# Designing a minibinder against a strand edge of a DUF5050 protein

An exposed β-strand edge poses a double chemical problem: its backbone needs hydrogen-bond partners, while the side chains on both faces need a complementary surface. Here the edge belonged to a DUF5050 domain-containing protein from a Bacillus species, and the binder was a 68-residue miniprotein.

Target sequence: MSYFQTIRGVDAENLYYIDENEHLYQVNKQNGNETRITDQKFSSIHVDENWIYYLNSGDNYHLYKMKKNGEDNQLLVKQEISDIHLLDNWIYSKIDGNQDIYRVKTDGTENRLFSKHI

Starting binder: MEEVKKEMEEILKKYSPEDMEEAMKEMFEVVEKYKVEPGTTYNLNGFEFLVRKASKDGKPILKLYLLQ

In silico complex, binder last:
Amino acid sequence: MSYFQTIRGVDAENLYYIDENEHLYQVNKQNGNETRITDQKFSSIHVDENWIYYLNSGDNYHLYKMKKNGEDNQLLVKQEISDIHLLDNWIYSKIDGNQDIYRVKTDGTENRLFSKHI
Amino acid sequence: MEEVKKEMEEILKKYSPEDMEEAMKEMFEVVEKYKVEPGTTYNLNGFEFLVRKASKDGKPILKLYLLQ
Repeated sequence: MSYFQTIRGVDAENLYYIDENEHLYQVNKQNGNETRITDQKFSSIHVDENWIYYLNSGDNYHLYKMKKNGEDNQLLVKQEISDIHLLDNWIYSKIDGNQDIYRVKTDGTENRLFSKHI
Repeated sequence: MEEVKKEMEEILKKYSPEDMEEAMKEMFEVVEKYKVEPGTTYNLNGFEFLVRKASKDGKPILKLYLLQ
């Protein structure tokens, strides 16, 4: 256990960090309690009101989403992704070693090239 | 309070943003040295830090979070 952590996500009730074992923790803003809601492994996250979107380091950095209680874990994109960004109902992503931008809707539909770089 | 902020600022000056984990290790030592009150926040050099109470092996500890 580390005595210091970088917060990787914030919603109305929680702060989120990924520990040294790639596990996600929710930190309750009011009481400071830490909860581990899943055994999945995380390399990055973004949260909206209802979902956690993440790169699953235990599954080749494919894009997943799950509910805030760890349930309903869904594969969205079966592709090795290096970075994601959530904006409105779109998840923008970069494939490792590639500067092109892809995007997919938060429901997993319309996954396609968004912007060619270079 | 002013002494804690000053020491943490001096630590941040020693590190680039890429080395924030090392900086936080040193800043946590300052948090422990002064027994910073849980719930205290510091805004230093554009970064926000939060000290919270936690538990390790049934024993109360302090924990330092970088908010971004």

All structures were predicted, and each change was judged from the computed interface rather than measured.

In the starting model, binder strand 3 paired with the backbone of target Tyr3, Gln5 and Ile7. Binder helix 2 covered target Tyr3 and Phe4, and strand 2 reached the target's Lys29 loop. Each mutant was made from, and compared with, the best design so far, called the baseline.

## Strands 2 and 3

Y65F, in binder strand 3, underperformed in silico. Tyr65 had rested against target Gln5, Ile7, Tyr17 and Val27 and hydrogen-bonded to target Glu34. Phenylalanine kept the ring without the hydroxyl, and the mutant could not be placed reliably, suggesting that the hydrogen bond mattered.

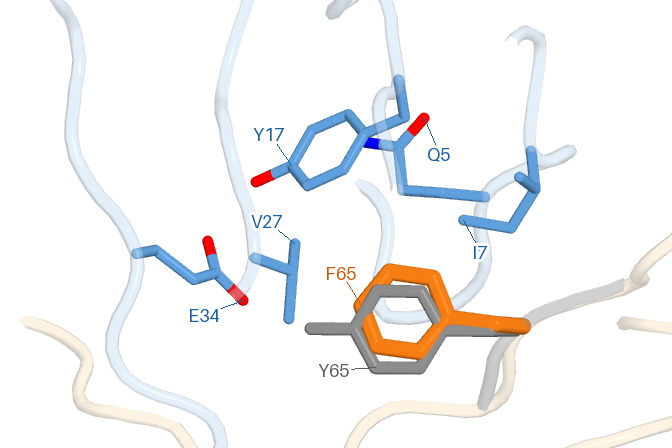
Y65F beside target Gln5, Ile7, Tyr17, Val27 and Glu34, with the old side chain gray, the new one orange and target residues blue. In every panel, a dashed line is a polar contact in that particular model; the text goes by what most predictions agree on, which may be fewer bonds.

On strand 2, R52D also underperformed. Binder Arg52 had donated a hydrogen bond to the backbone of target Lys29. Aspartate is short, negative and unable to donate that bond, so it may have suited the loop's carbonyls poorly, although its modelled position was uncertain.

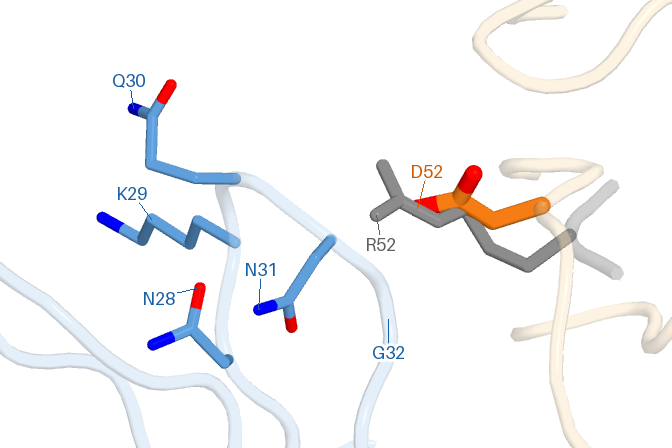
R52D beside the target segment from Asn28 to Gly32.

R52I underperformed by a wide margin. Isoleucine could not replace the bond to target Lys29 either, and it placed a branch right next to the binder's backbone. Without a dependable model of the complex, these effects could not be separated.

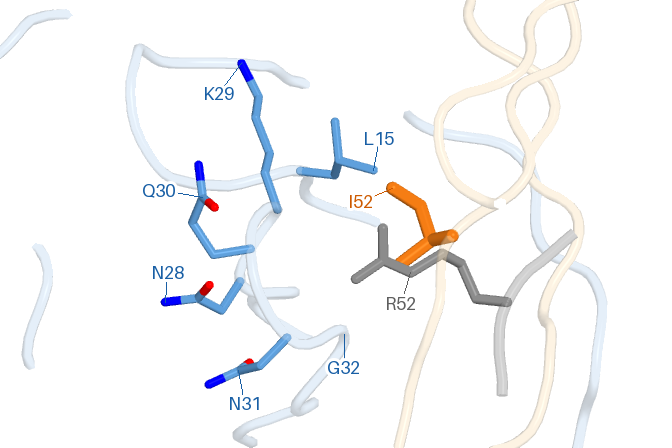
R52I with target Leu15 and Asn28 through Gly32.

R52Y came out about level with the baseline and was not kept. The tyrosine preserved a hydrogen bond to the target's Lys29 backbone and lay against target Val27 and Gly32, while binder Leu67 reached target Leu15. A positive charge thus appeared dispensable here, but the added contacts brought no advantage.

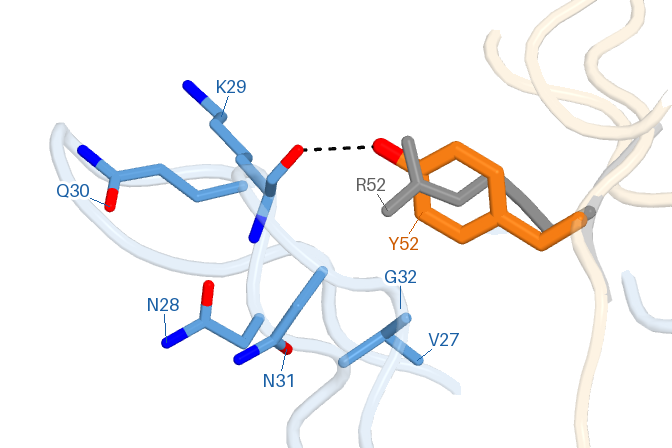
R52Y alongside target Val27 through Gly32.

## Around the target's edge strand

In helix 2, M24I underperformed heavily in silico. Binder Met24 had leaned on target Phe4, and the mutant had no trustworthy docked arrangement. A β-branched side chain is less adaptable than methionine and less favorable in a helix, either of which could have disturbed that packing.

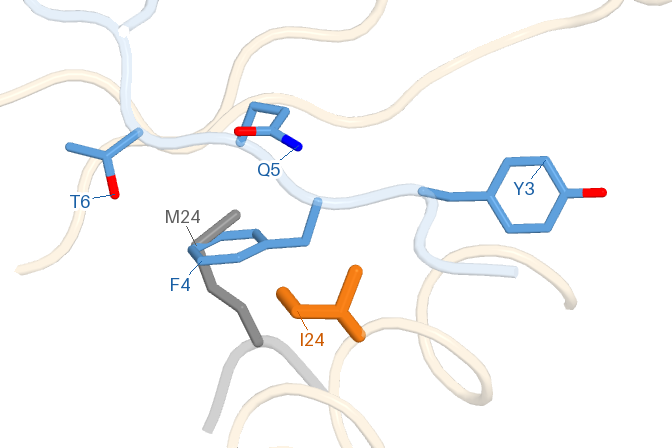
M24I near target Tyr3, Phe4, Gln5 and Thr6.

L66F, in strand 3, outperformed the starting design and became the baseline. Like leucine, binder Phe66 made backbone hydrogen bonds with target Gln5 and Ile7 and covered target Thr6. Binder Gln68 gained a hydrogen bond to the target's Ile7 backbone, so the broader ring may have helped seat the end of the strand.

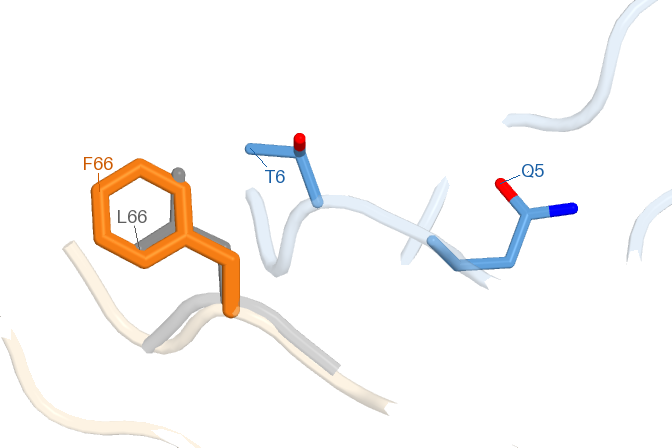
L66F next to target Gln5 and Thr6.

Shortening the binder's C-terminal side chain with Q68N gave a mutant that underperformed. Gln68 had touched target Thr6 as well as bonding to target Ile7, whereas asparagine held no lasting contact. The same amide, one methylene shorter, probably could not reach.

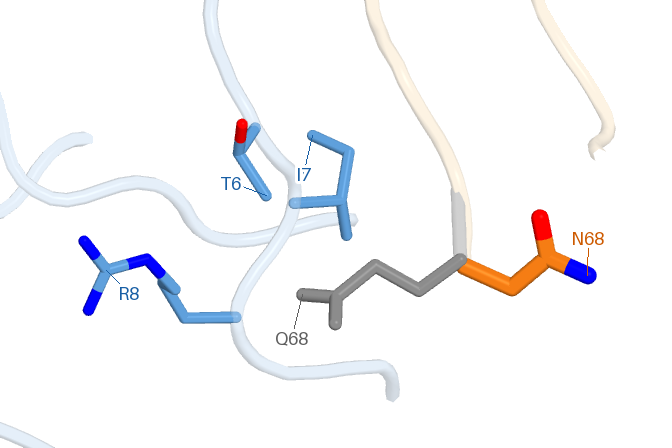
Q68N near target Thr6, Ile7 and Arg8.

F66A underperformed as well. Backbone pairing survived, but binder residue 66 no longer covered target Thr6, and binder Gln68 lost its hold on target Thr6 and Ile7. New contacts from binder Met24 to target Gln5 and binder Leu64 to target Phe4 apparently did not make up for the missing ring.

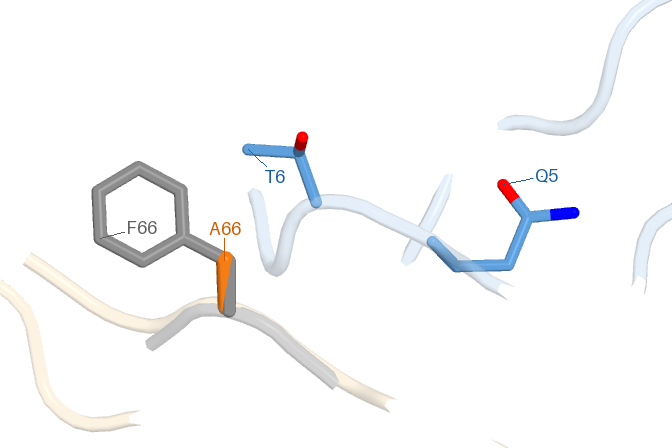
F66A beside target Gln5 and Thr6.

With Y65S, the design underperformed severely. Serine has a hydroxyl, but is probably too small to reach target Glu34 or cover target Ile7, Tyr17 and Val27 as tyrosine had. No reliable complex emerged. Together with Y65F, this suggested that both ring and hydroxyl were needed.

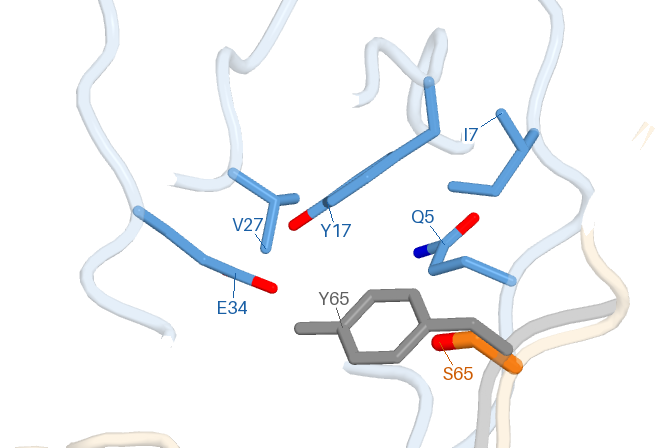
Y65S laid onto the baseline's pose, with target Gln5, Ile7, Tyr17, Val27 and Glu34.

F66R underperformed in silico. Arginine retained the strand pairing and the contact with target Thr6, but binder Gln68 slipped off that threonine. A flexible, charged chain may have supported this corner less well than a flat ring.

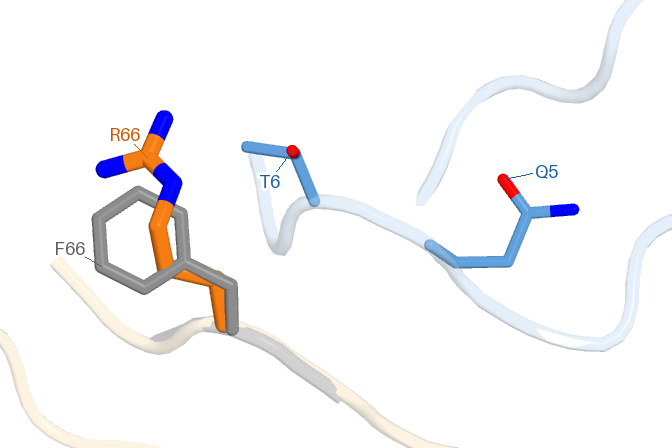
F66R with target Gln5 and Thr6.

## The aromatic patch at target Tyr3 and Phe4

I61K, early in strand 3, made little difference and was not retained. Lysine lay against target Tyr3 as isoleucine had, presumably through its methylene groups. Binder Lys56 lost its hydrogen bond to that tyrosine at no evident cost.

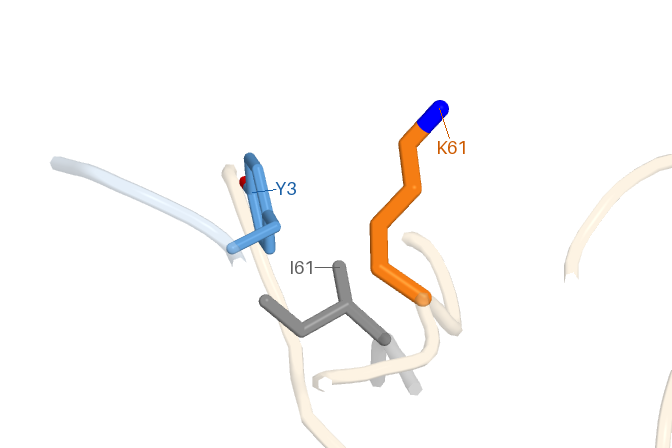
I61K beside target Tyr3.

The combination F28E+L62F+L67T greatly underperformed. In helix 2, binder Phe28 had contacted target Tyr3, while binder Leu62 in strand 3 and Leu67 in the tail had only grazed target Tyr3 and Ile7, respectively. Trading an aromatic contact for a carboxylate was a plausible cause, but the mutant's placement was uncertain and no single change could be blamed.

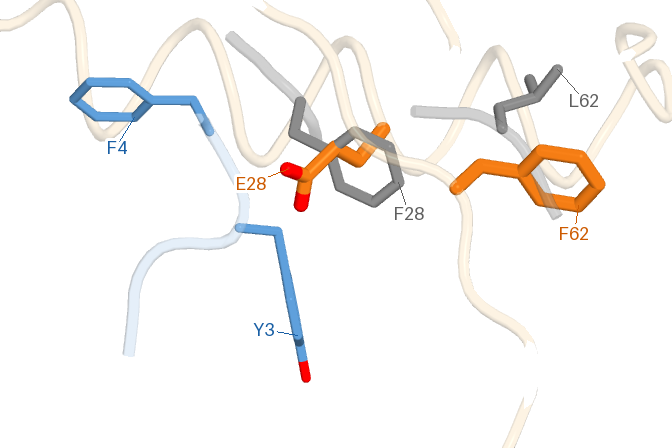
F28E and L62F near target Tyr3 and Phe4.

M24L outperformed the baseline and was carried forward with L66F. Binder Leu24 met target Phe4 just as methionine had, so the contacts did not explain the gain. Given the isoleucine result, a helix-friendly hydrophobe without β-branching seemed to fit best.

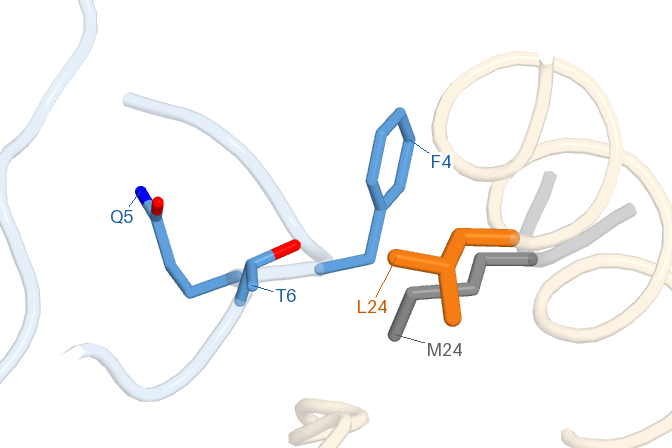
M24L with target Phe4, Gln5 and Thr6.

## The target's Lys29 loop and the paired strands

Back on strand 2, R52L outperformed in silico and joined the baseline. Leucine gave up the hydrogen bond to target Lys29 and settled against target Gly32, while binder Tyr65 gained contact with target Leu15. Glycine leaves its backbone accessible, and nonpolar packing there apparently served better than the polar bond.

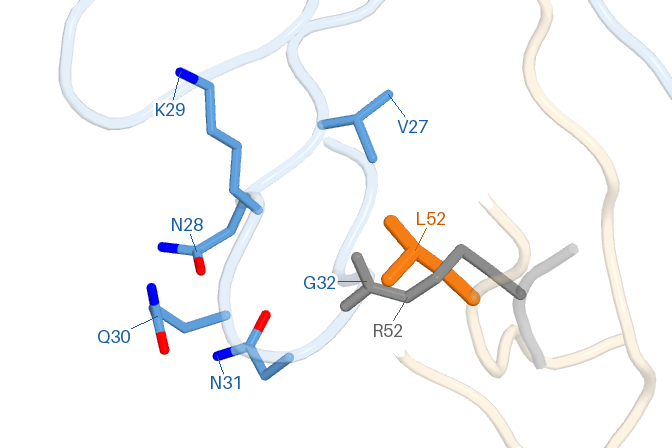
R52L beside target Val27 through Gly32.

E21D, in helix 2, roughly matched the baseline and was set aside. Binder Glu21 had only brushed target Phe4, and aspartate made similarly faint contact with target Phe4 and Thr6. Shortening such a peripheral acid probably disturbed little.

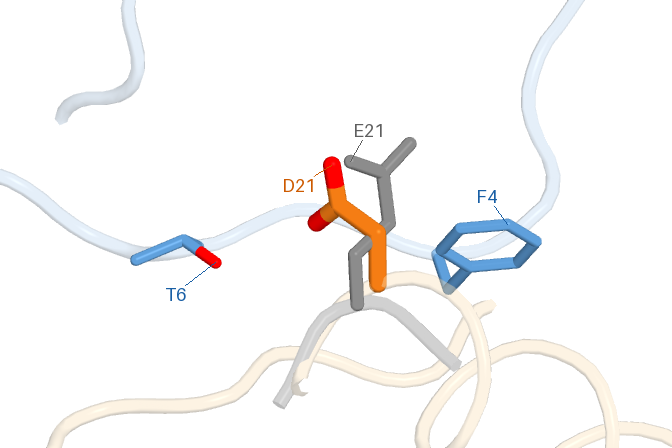
E21D near target Phe4 and Thr6.

In the middle of strand 3, L64Q underperformed sharply. Binder Leu64 had paired with target Tyr3 and Gln5 through its backbone, which glutamine could also do in principle, yet the prediction found no convincing complex. The leucine side chain may have held the strand in place through hydrophobic packing within the binder.

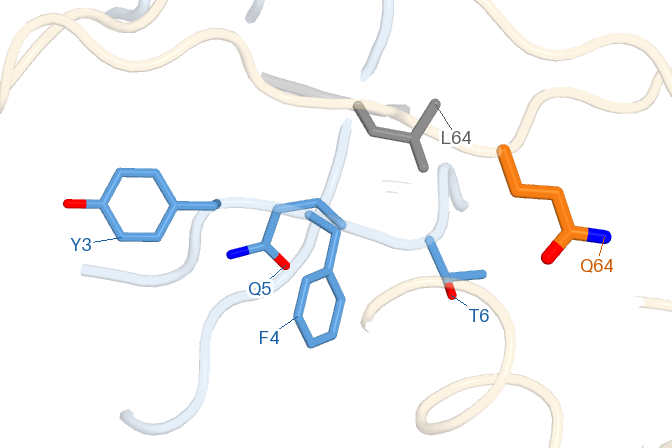
L64Q laid onto the baseline's pose, with target Tyr3 through Thr6.

L52I underperformed by a large margin. Binder Leu52 had fitted against target Gly32, but its isomer again left the docking unresolved. Because isoleucine is similarly hydrophobic and normally suits strands, local shape was the likelier problem, in R52I as well as here.

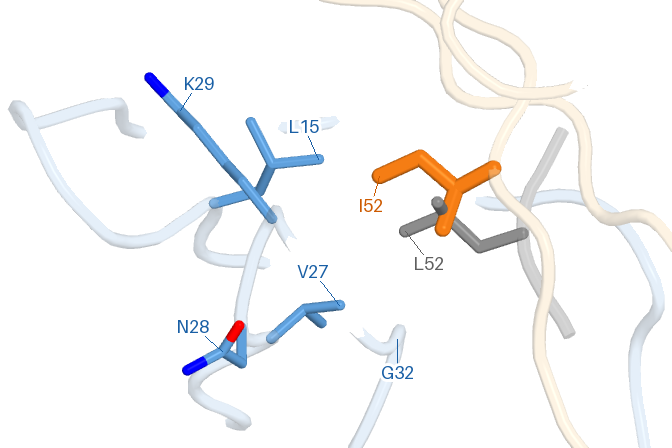
L52I with target Leu15, Val27, Asn28, Lys29 and Gly32.

## The face of helix 2

K25P+E37K+S55E outperformed the baseline, and all three changes were kept. Binder Pro25 in helix 2 touched target Phe4 as lysine had. Binder loop residue 37 still lacked a stable target contact, and residue 55 in strand 2 still only skimmed target Met1.

Elsewhere, binder Glu21 gained packing and a hydrogen bond with target Thr6 and a salt bridge to target Arg8, while binder Lys56 lost its hydrogen bond to target Tyr3. Proline might have adjusted the helix and repositioned Glu21, but the credit belonged to the combination.

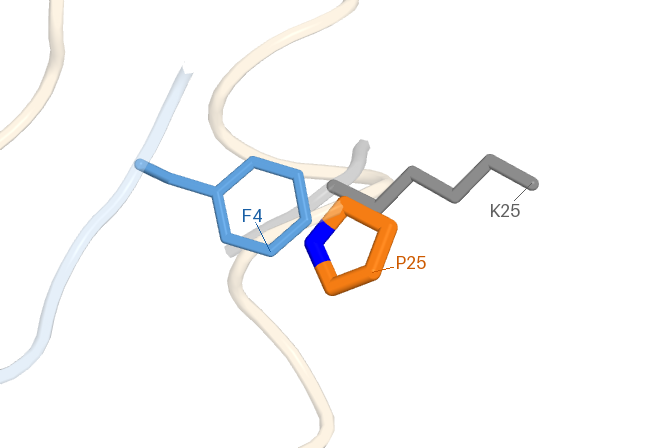
K25P beside target Phe4.

F28Y underperformed drastically in silico. Binder Phe28 had nestled against target Tyr3 and Phe4, and with tyrosine the binder could not be positioned with confidence. The added hydroxyl may have crowded this cluster or been buried without a partner.

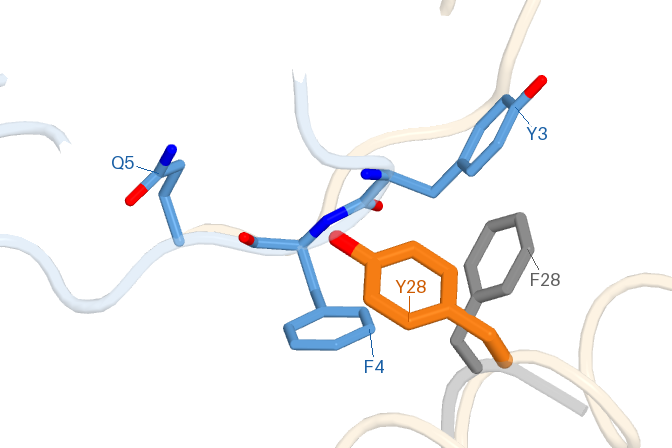
F28Y laid onto the baseline's pose, with target Tyr3, Phe4 and Gln5.

## The whole interface

The best design carried M24L+K25P+E37K+R52L+S55E+L66F and far outperformed the starting binder in silico.

Final binder: MEEVKKEMEEILKKYSPEDMEEALPEMFEVVEKYKVKPGTTYNLNGFEFLVLKAEKDGKPILKLYFLQ

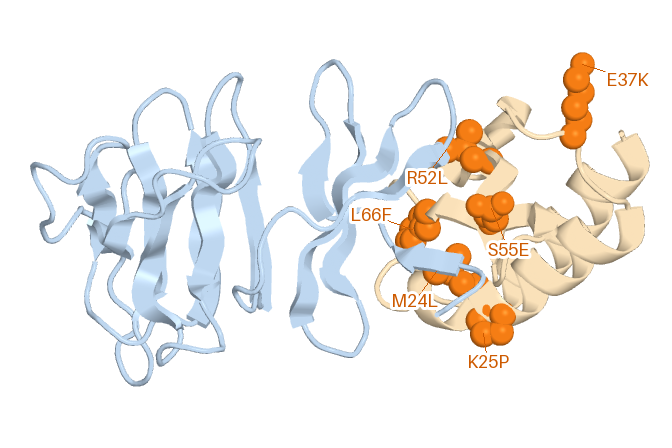
The final complex, with the target pale blue, the binder pale orange and side chains that differ from the start as orange spheres.

The predictions favored a binder strand paired to target Tyr3, Gln5 and Ile7 through binder positions 64 and 66. Along it, they preferred leucine at 64, tyrosine at 65 for its ring and its bond to target Glu34, phenylalanine at 66 over target Thr6, and the reach of glutamine at 68. Binder Lys63 bonded to target Tyr17 and Glu34 but was never varied.

Around that strand, the models favored nonpolar side chains of particular shapes: binder Leu24 and Phe28 on the target's aromatic patch, and binder Leu52 against target Gly32. Binder Glu21 reached target Arg8 once K25P+E37K+S55E was present, and binder position 61 tolerated lysine. On the binder, the predictions argued against isoleucine at 24 or 52, aspartate at 52, a hydroxyl on the ring at 28, glutamine at 64, arginine at 66, and trimming the side chains at 65, 66 or 68.